Side-chain edits in a two-helix contact surface on a bacterial DUF4347 domain-containing protein

The most distinctive residue of this site is a valine exposed on a target helix, with a glutamate close by on either side. Around it lie a tyrosine, several asparagines and a loop carrying further acidic residues, so a binder must satisfy oily and charged surfaces side by side. The target is a DUF4347 domain-containing protein from bacteria, and the binder is a 68-residue minibinder. All structures and outcomes here are computed, not measured, and experiments might show different effects on binding.

Target sequence: MIIVCTTDQNIVQYAQSQGSGAAQWGNVNVLAAANNLAGTIAQLQPNEPLCLCAHGNNSEIGDDNAQGWGWTYSQIATILAANVPAGFSTVLIYACATNVANFSAALAVELENNQALNGLWCYGWNTPLDIGTAYPAPANLANQVALQGSQVNFS
Starting binder sequence: QMSPKKYRRRKQVMMNVYKDYVEEMREGGPLMSPKRRERLFRNFVEDFMRQLRFFLEGLGMTLEELLQ

The predicted pose of the binder on its target:
């Protein structure tokens, strides 16, 4: 599943385009409103990987303006823990920011501290991401040099 | 009790919050809007303090104990 967590039509159109690679994730869900995120996540099938696609920075994903949508990694952690099905094991943060791997690592630390979603892999880019970058195959995330994975309750 | 691997990850995440803030401020430069500058600073403070709390909790400490 891809969830487009932004109102930016360039991001929406790229996720829906042929050749983006987004179809490898199954359905592309474009949010009509910010409060639809929890209900959309709840539609995940057991063991289905999730990609959250948005603008981002070191603390938030969503829109690139102050009046737009925004979720912190703490808010994403809360939404995931409350809504994902059994066997949920993979989330990719696809955000055009310098710090997406750090956002995904902070998400994993939040979930670890809250003792939620043990074993979840949180992925993000360890380099700046151009929105025109192809979506990686969900089966190949661990093999992508540009991605960094952080596992919840990694011990 | 926090494993050495979990300790290193929490420390690295906390330090990356600062590094990422500095890089975003540098990339925005003098043309960054006052509203964007304020949003970035507020988010940085909130994130750094949250990661610091996680780091200290892993050591059996609280932020309040550190600031006393």
């Amino acid at each position: 599943m891809i969830i487009v967590c932004t109102t930016d039509q360039n991001i929406v159109q790229y996720a829906q385009s042929q050749g983006s690679g987004a179809a490898q994730w199954g359905n592309v869900n474009v949010l009509a409103a910010a409060n639809n995120l929890a209900g959309t996540i709840a539609q995940l099938q057991p063991n289905e990987p999730l990609c959250l696609c948005a603008h981002g920075n070191n603390s938030e994903i969503g829109d690139d303006n102050a009046q737009g949508w925004g979720w912190t990694y703490s808010q994403i952690a809360t939404i995931l823990a409350a809504n994902v099905p059994a066997g949920f094991s993979t989330v990719l943060i696809y955000a055009c920011a310098t710090n997406v791997a750090n956002f995904s690592a902070a998400l994993a630390v939040e979930l670890e501290n809250n003792q939620a979603l043990n074993g979840l892999w949180c992925y993000g880019w360890n380099t700046p991401l151009d929105i025109g970058t192809a979506y990686p195959a969900p089966a190949n995330l661990a093999n992508q040099v540009a991605l960094q994975g952080s596992q919840v309750n990694f011990s | 009790q926090m494993s050495p691997k979990k300790y290193r990850r929490r420390k690295q995440v906390m330090m990356n919050v600062y590094k990422d803030y500095v890089e975003e401020m540098r990339e925005g430069g003098p043309l960054m809007s006052p509203k964007r500058r304020e949003r970035l600073f507020r988010n940085f403070v909130e994130d750094f303090m949250r990661q610091l709390r996680f780091f200290l909790e892993g050591l059996g400490m609280t932020l309040e104990e550190l600031l006393q």

The valine is Val109, and its acidic neighbours are Glu110 and Glu112. Two binder helices cover the site. In the starting design, Arg9 and Arg10 on the first helix pair with the target's Glu112, while Arg39 and Arg50 on the second pair with its Glu60 and Glu110. Each variant below is built from the incumbent, the best design so far, and replaces it only if its predicted binding is better.

1. The first variant carries Arg9→Phe, Val17→Gln, Tyr18→Arg and Arg36→Lys. In the starting design, Arg9 packs against the target's Val109, forms a salt bridge with Glu112 and hydrogen-bonds to the backbone of Gln151; the other three have no steady contact. Predicted binding is improved, and all four edits carry forward. Phe9 now packs on the target's Ala105, Val109 and Ser150, Gln17 hydrogen-bonds to Tyr73, and Lys36 forms a salt bridge with Asp64. Arg18 still touches nothing steadily. An aromatic ring probably suits the apolar patch around Val109, while Arg10 still answers Glu112.

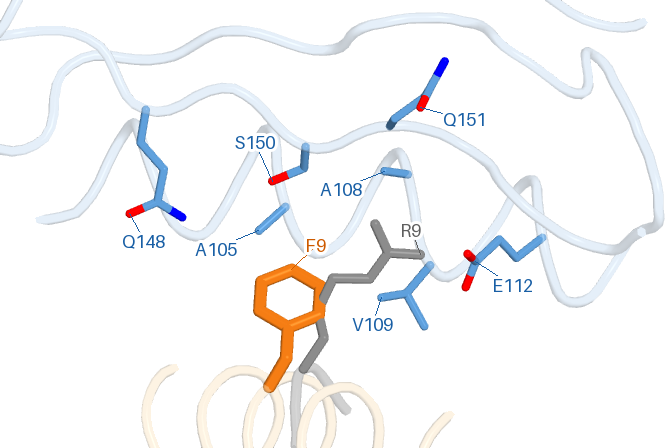
Close-up of Arg9→Phe, with the old side chain gray, the new one orange and target residues including Ala105, Val109, Glu112 and Ser150 blue. The close-ups each come from a single predicted structure, whose polar contacts are dashed; the text goes by what most predictions agree on, which may be fewer bonds.

2. The next variant combines Arg10→Tyr, Arg39→Asn, Asn43→Gln and Gln51→Trp. In the incumbent, Arg10 packs on the target's Val109 and bonds to Glu112 and Asn113; Arg39 and Asn43 both hold Glu60, and Gln51 hydrogen-bonds to Tyr73. The predicted effect is strongly negative, and the incumbent stays. The model finds no reliable placement for this binder, so no new contacts can be read. Losing two positive charges opposite target glutamates is a likely contributor.

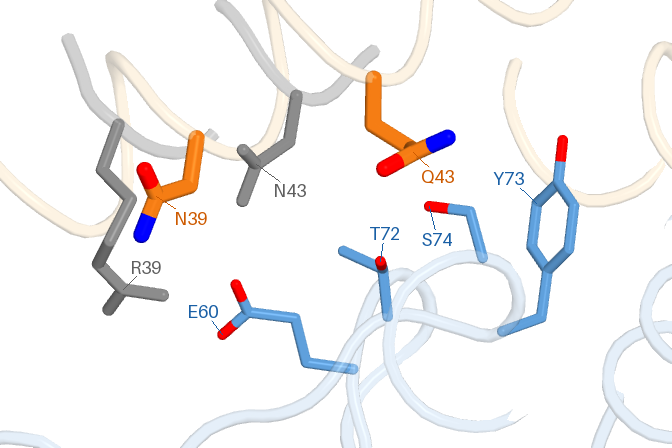
Close-up of Asn43→Gln and Arg39→Asn, laid onto the incumbent's pose, with the target's Glu60, Thr72, Tyr73 and Ser74.

3. This variant brings Lys6→Ser, Asn16→Arg, Lys36→Tyr and Gln51→Val. Before the edits, Lys6 pairs with the target's Glu112 and reaches the backbone of Asn153, Asn16 packs on Asn102, Lys36 pairs with Asp64, and Gln51 bonds to Tyr73. Predicted binding is much reduced, and the edits are dropped. Without a dependable pose, the replacements have no contacts to report. Two lysines that answered acidic target residues are gone, which may explain part of the loss.

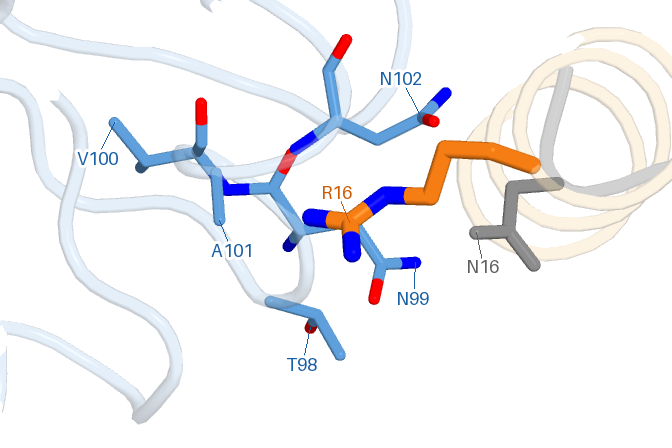
Close-up of Asn16→Arg, laid onto the incumbent's pose, with target residues including Asn99, Ala101 and Asn102.

4. Here the edits are Asp20→Asn and Arg50→Tyr. Asp20 packs on the target's Asn58 and Asn99 and hydrogen-bonds to Asn99; Arg50 packs on Glu110 and forms a salt bridge with it. The variant falls far below the incumbent in predicted binding, and neither edit is kept. Its interface cannot be modelled with confidence. Tyrosine has no positive charge to offer Glu110, a plausible reason for the drop, though the two edits are not separated.

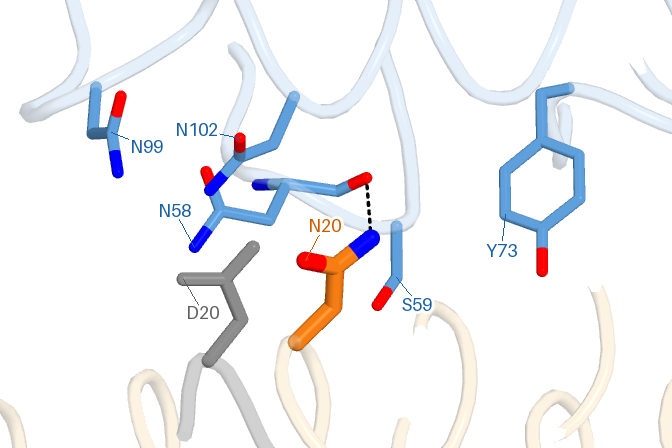
Close-up of Asp20→Asn, with the target's Asn58, Ser59, Tyr73, Asn99 and Asn102.

5. Lys36→Glu and Arg50→Asp are tested together. Lys36 forms a salt bridge with the target's Asp64, and Arg50 does the same with Glu110. The predicted effect is negative and large, so the incumbent is unchanged. The model gives no trustworthy docking. Both edits set an acid against an acid, and the resulting repulsion probably weighs against the variant.

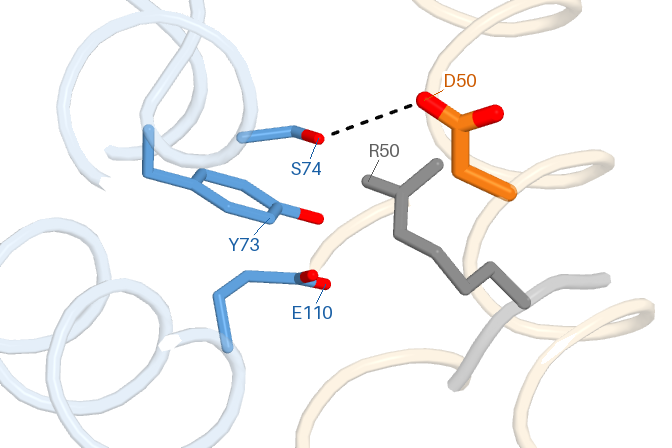
Close-up of Arg50→Asp, with the target's Tyr73, Ser74 and Glu110.

6. The edits are Glu27→Ser and Gln51→Ser. Glu27 has no steady target contact, whereas Gln51 hydrogen-bonds to the target's Tyr73. Predicted binding is reduced, though less drastically than in the preceding variant, and the incumbent remains. The new contacts are unresolved. Serine is shorter than glutamine and may not reach the target from position 51; the contacts offer no explanation for position 27.

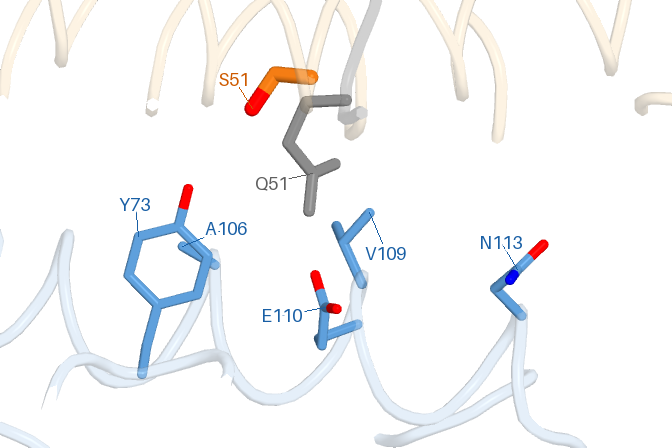
Close-up of Gln51→Ser, with target residues including Tyr73, Ala106, Val109 and Glu110.

7. This variant pairs Asp47→Leu with Phe54→Lys. Asp47 packs on the target's Tyr73, and Phe54 on Asn113. Predicted binding is greatly improved, and both edits enter the incumbent. Leu47 packs on the target's Ser59, Thr72 and Tyr73, while Lys54 hydrogen-bonds to the backbone of Val109 and Glu110. Elsewhere Phe9 gains Phe154, though Lys6 loses its bond to the backbone of Asn153. An apolar side chain beside Tyr73 and a positive one near Glu110 both seem to fit their surroundings, but their shares of the gain are unknown.

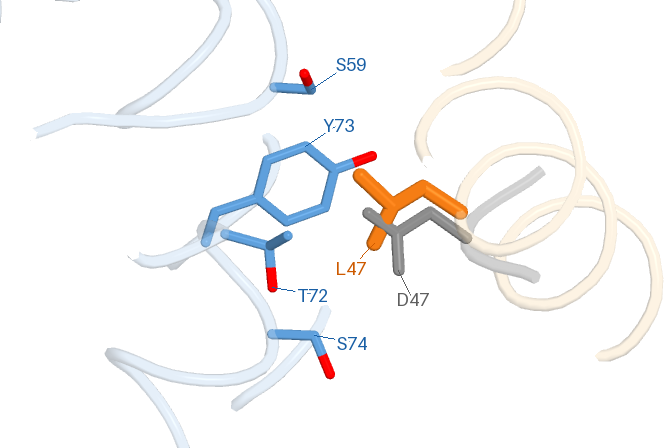
Close-up of Asp47→Leu, with the target's Ser59, Thr72, Tyr73 and Ser74.

8. Asp20→Glu and Arg50→Asn come next. Asp20 packs on the target's Asn58 and hydrogen-bonds to Asn102; Arg50 hydrogen-bonds to Ser74 and forms a salt bridge with Glu110. The variant is predicted to bind less well, and the incumbent holds. Glu20 keeps its bond to the target's Asn102 and packs there too. Asn50 retains only a hydrogen bond to Glu110, and the binder's Asn43 loses Ser59. The missing positive charge at position 50 is the likelier weakness.

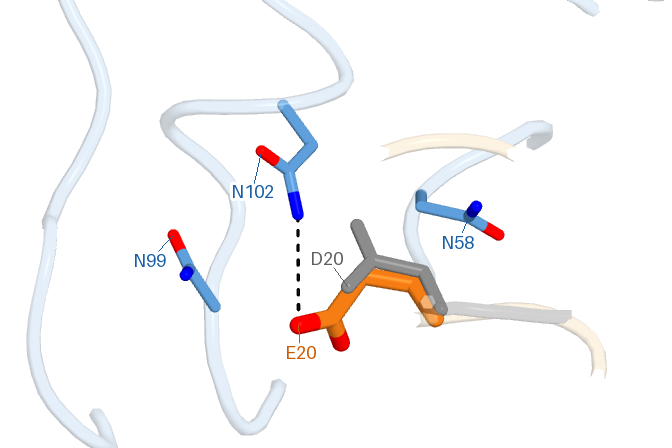
Close-up of Asp20→Glu, with the target's Asn58, Asn99 and Asn102.

9. The edits are Arg10→Glu and Leu40→Phe. Arg10 forms a salt bridge with the target's Glu112, and Leu40 makes only slight contact with Asn57 and Ser59. A large drop in predicted binding follows, and neither edit carries forward. The binder shifts on the surface: Glu10 just grazes Val109, Phe40 packs on Glu60, and Phe9 loses Ser150 and Phe154. Repulsion between Glu10 and the target's Glu112 may help drive the shift.

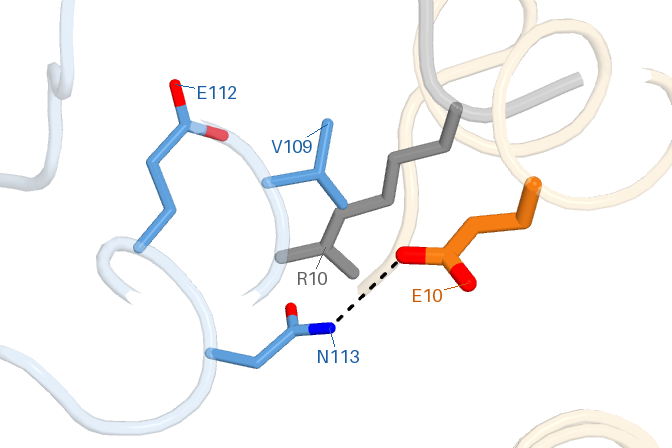
Close-up of Arg10→Glu, with the target's Val109, Glu112 and Asn113.

10. Four edits arrive together: Phe9→Tyr, Glu24→Arg, Lys35→Arg and Leu47→Ile. Phe9 packs on the target's Ala105, Val109, Ser150 and Phe154; Glu24 packs on Asn57 and bonds to the backbone of Asn58; Lys35 packs on Ala66, and Leu47 on Ser59, Thr72 and Tyr73. Predicted binding is far lower, and the incumbent stands. No pose is firm enough to show what replaces these contacts. Tyrosine's added hydroxyl may sit poorly in the mostly apolar pocket around position 9, but any of the edits could be responsible.

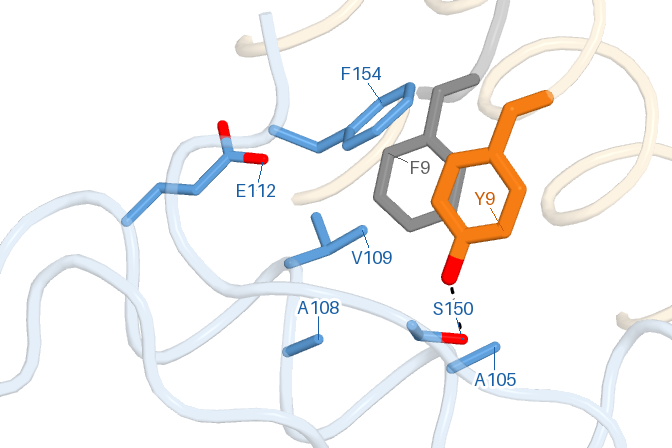
Close-up of Phe9→Tyr, with target residues including Ala105, Val109, Ser150 and Phe154.

11. Lys6→Arg, Tyr7→Leu, Lys35→Ala and Gln51→Leu form this variant. Lys6 hydrogen-bonds to the target's Asn153 and packs on Phe154, and Lys35 packs on Ala66. Tyr7 has no steady contact, and Gln51 only weak ones around Val109. Predicted binding is improved, and all four edits are adopted. Arg6 keeps its bond to the target's Asn153 and now packs on it as well; Leu51 packs on Val109, Ala35 makes light contact with Ala66 and Gln67, and Leu7 remains without a steady partner. Leucine's apolar side chain plausibly suits Val109 better than glutamine's.

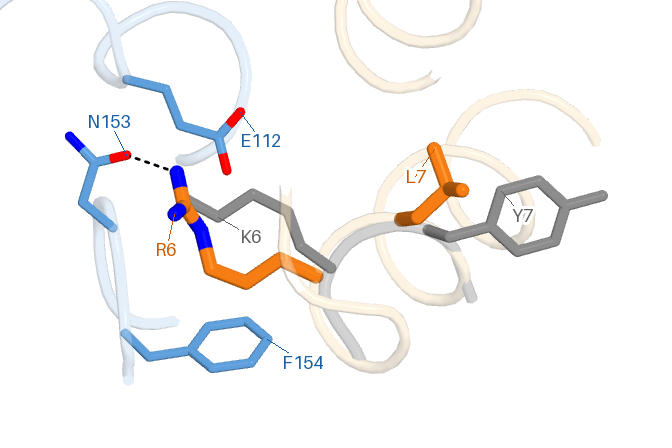
Close-up of Lys6→Arg and Tyr7→Leu, with the target's Glu112, Asn153 and Phe154.

12. This variant has Arg6→Tyr and Arg39→Glu. Arg6 bonds to the target's Asn153 and packs on Phe154; Arg39 forms a salt bridge with Glu60 and hydrogen-bonds to the backbone of Ala66 and Gly68. The predicted effect is strongly negative, and the edits are discarded. The modelled complex is too uncertain to interpret. Glu39 would face the target's Glu60 with like charge, a probable part of the problem.

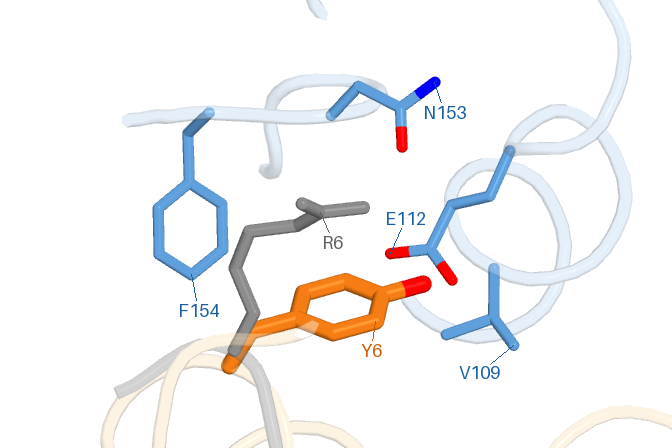
Close-up of Arg6→Tyr, laid onto the incumbent's pose, with the target's Val109, Glu112, Asn153 and Phe154.

13. Lys5→Leu, Arg10→Ile, Gln17→Pro and Leu40→Pro are combined. Lys5 packs on the target's Phe154; Arg10 packs on Val109 and pairs with Glu112; Gln17 packs on Tyr73 and Ala106 and bonds to the backbone of Asn102; Leu40 has only faint contacts. Predicted binding collapses relative to the incumbent, which is retained. No usable interface emerges. Proline generally disrupts helices, and here one falls in each, which probably damages the binder's own shape.

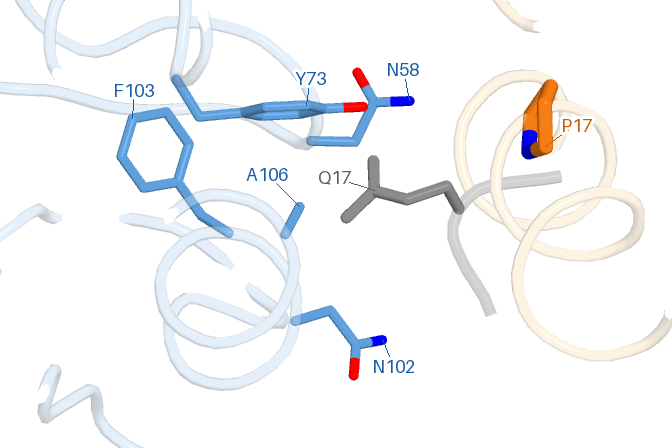
Close-up of Gln17→Pro, laid onto the incumbent's pose, with target residues including Tyr73, Asn102 and Ala106.

14. The edits are Arg10→Gln, Arg39→Gln, Leu47→Tyr and Glu57→Arg. Arg10 and Arg39 form salt bridges with the target's Glu112 and Glu60, Leu47 packs on Ser59, Thr72 and Tyr73, and Glu57 lightly meets Asn113. The variant is predicted to bind far more weakly, and nothing is carried forward. Its binding mode stays unresolved. Glutamine is polar but uncharged, so two salt bridges are forfeited, a likely cost.

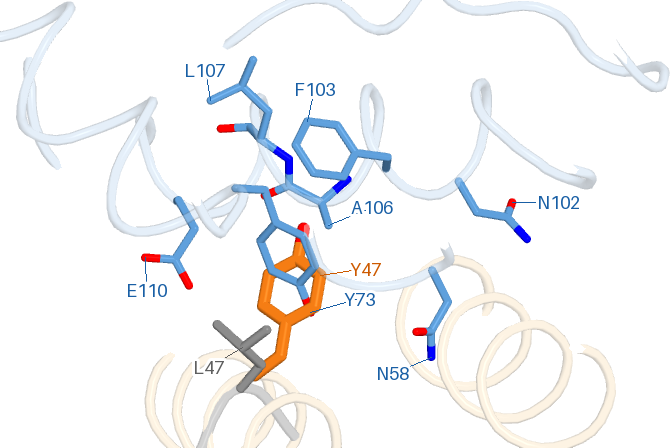
Close-up of Leu47→Tyr, laid onto the incumbent's pose, with target residues including Asn58, Tyr73, Asn102 and Ala106.

15. Asn16→Gln is joined by Glu27→Pro. Asn16 packs on the target's Asn102 and hydrogen-bonds to it; Glu27 has no steady contact. Predicted binding is heavily reduced, leaving the incumbent in place. The prediction offers no clear pose. Glutamine is longer than asparagine and may crowd Asn102, but a proline in the first helix is an equally plausible culprit.

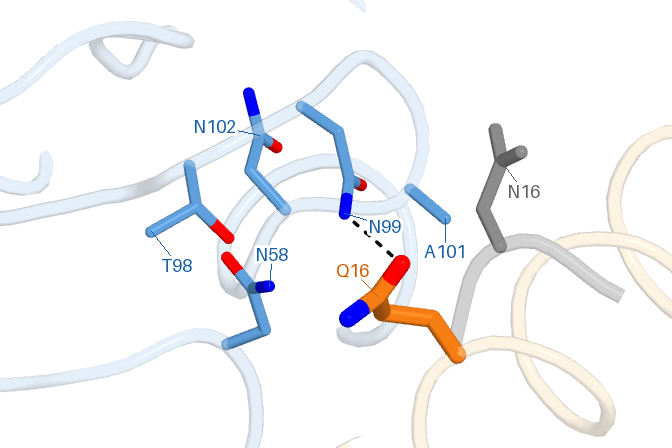
Close-up of Asn16→Gln, with target residues including Asn58, Asn99 and Asn102.

16. Leu47→Gly and Lys54→Tyr are introduced together. Leu47 packs on the target's Ser59, Thr72 and Tyr73; Lys54 packs on Val109 and Glu110 and hydrogen-bonds to Asn113 and the backbone of Val109. Predicted binding is reduced, and the incumbent survives. Gly47 keeps only a hydrogen bond from its backbone to the target's Tyr73, whereas Tyr54 bonds to Glu110 and packs on Asn113. Arg6 loses Asn153, and Phe9 loses Phe154. Glycine has no side chain to cover Tyr73, which probably contributes.

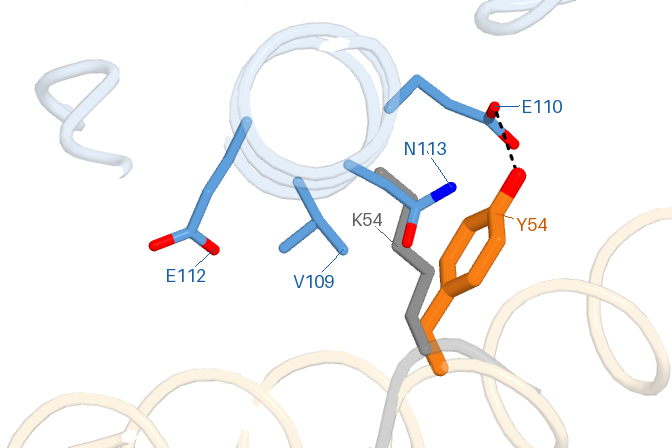
Close-up of Lys54→Tyr, with the target's Val109, Glu110, Glu112 and Asn113.

17. The edits are Phe9→Thr, Tyr21→Trp, Arg50→Ile and Glu57→Gln. Phe9 packs on the target's Ala105, Val109, Ser150 and Phe154; Arg50 bonds to Ser74 and forms a salt bridge with Glu110; Tyr21 and Glu57 only brush Asn58 and Asn113. The predicted effect is negative and large, and all four edits are rejected. The model cannot place the binder convincingly. Threonine is much smaller than phenylalanine and isoleucine is uncharged, so both main anchors are probably weakened.

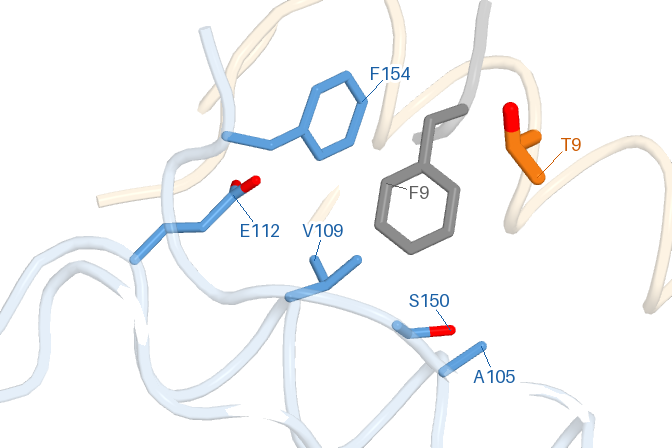
Close-up of Phe9→Thr, laid onto the incumbent's pose, with target residues including Ala105, Val109, Ser150 and Phe154.

The best design overall is the variant of paragraph 11, which combines the edits adopted in paragraphs 1, 7 and 11. Its predicted binding is far better than that of the starting design.

Final binder sequence: QMSPKRLRFRKQVMMNQRKDYVEEMREGGPLMSPAKRERLFRNFVELFMRLLRKFLEGLGMTLEELLQ

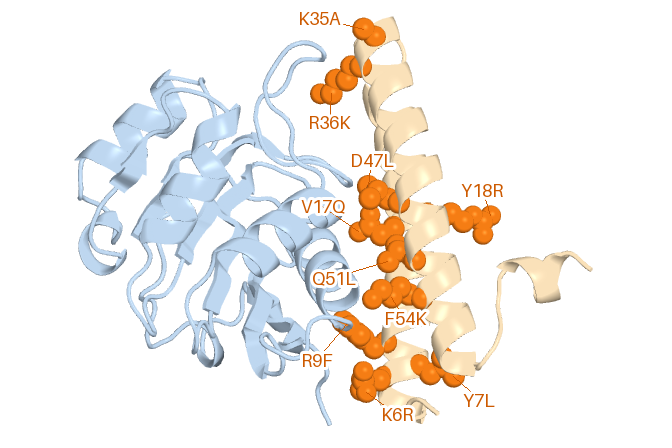
The whole final complex, with the target pale blue, the binder pale orange and the side chains that differ from the start shown as orange spheres.

What this target wants, according to the predictions, is an apolar core ringed by positive charge. Binder position 9 favors phenylalanine against the target's Ala105, Val109 and Phe154; variants with tyrosine or threonine there fare much worse. Position 47 favors leucine over Tyr73 and Thr72, and position 51 accepts leucine against Val109. Arginine is favored at position 10 for Glu112, at 39 for Glu60 and at 50 for Glu110, since every variant that replaces one of them loses ground. Lysine at 54 suits the Glu110 edge, and arginine at 6 suits Asn153 and Phe154. Along the asparagine-rich edge, the predictions favor keeping Asn16 and Asp20, whose partners include Asn102. What to avoid is acid facing the target's glutamates or Asp64, loss of bulk at positions 9 and 47, and proline within the helices. Because every variant combines several edits, these preferences describe positions in context, and none is proven alone.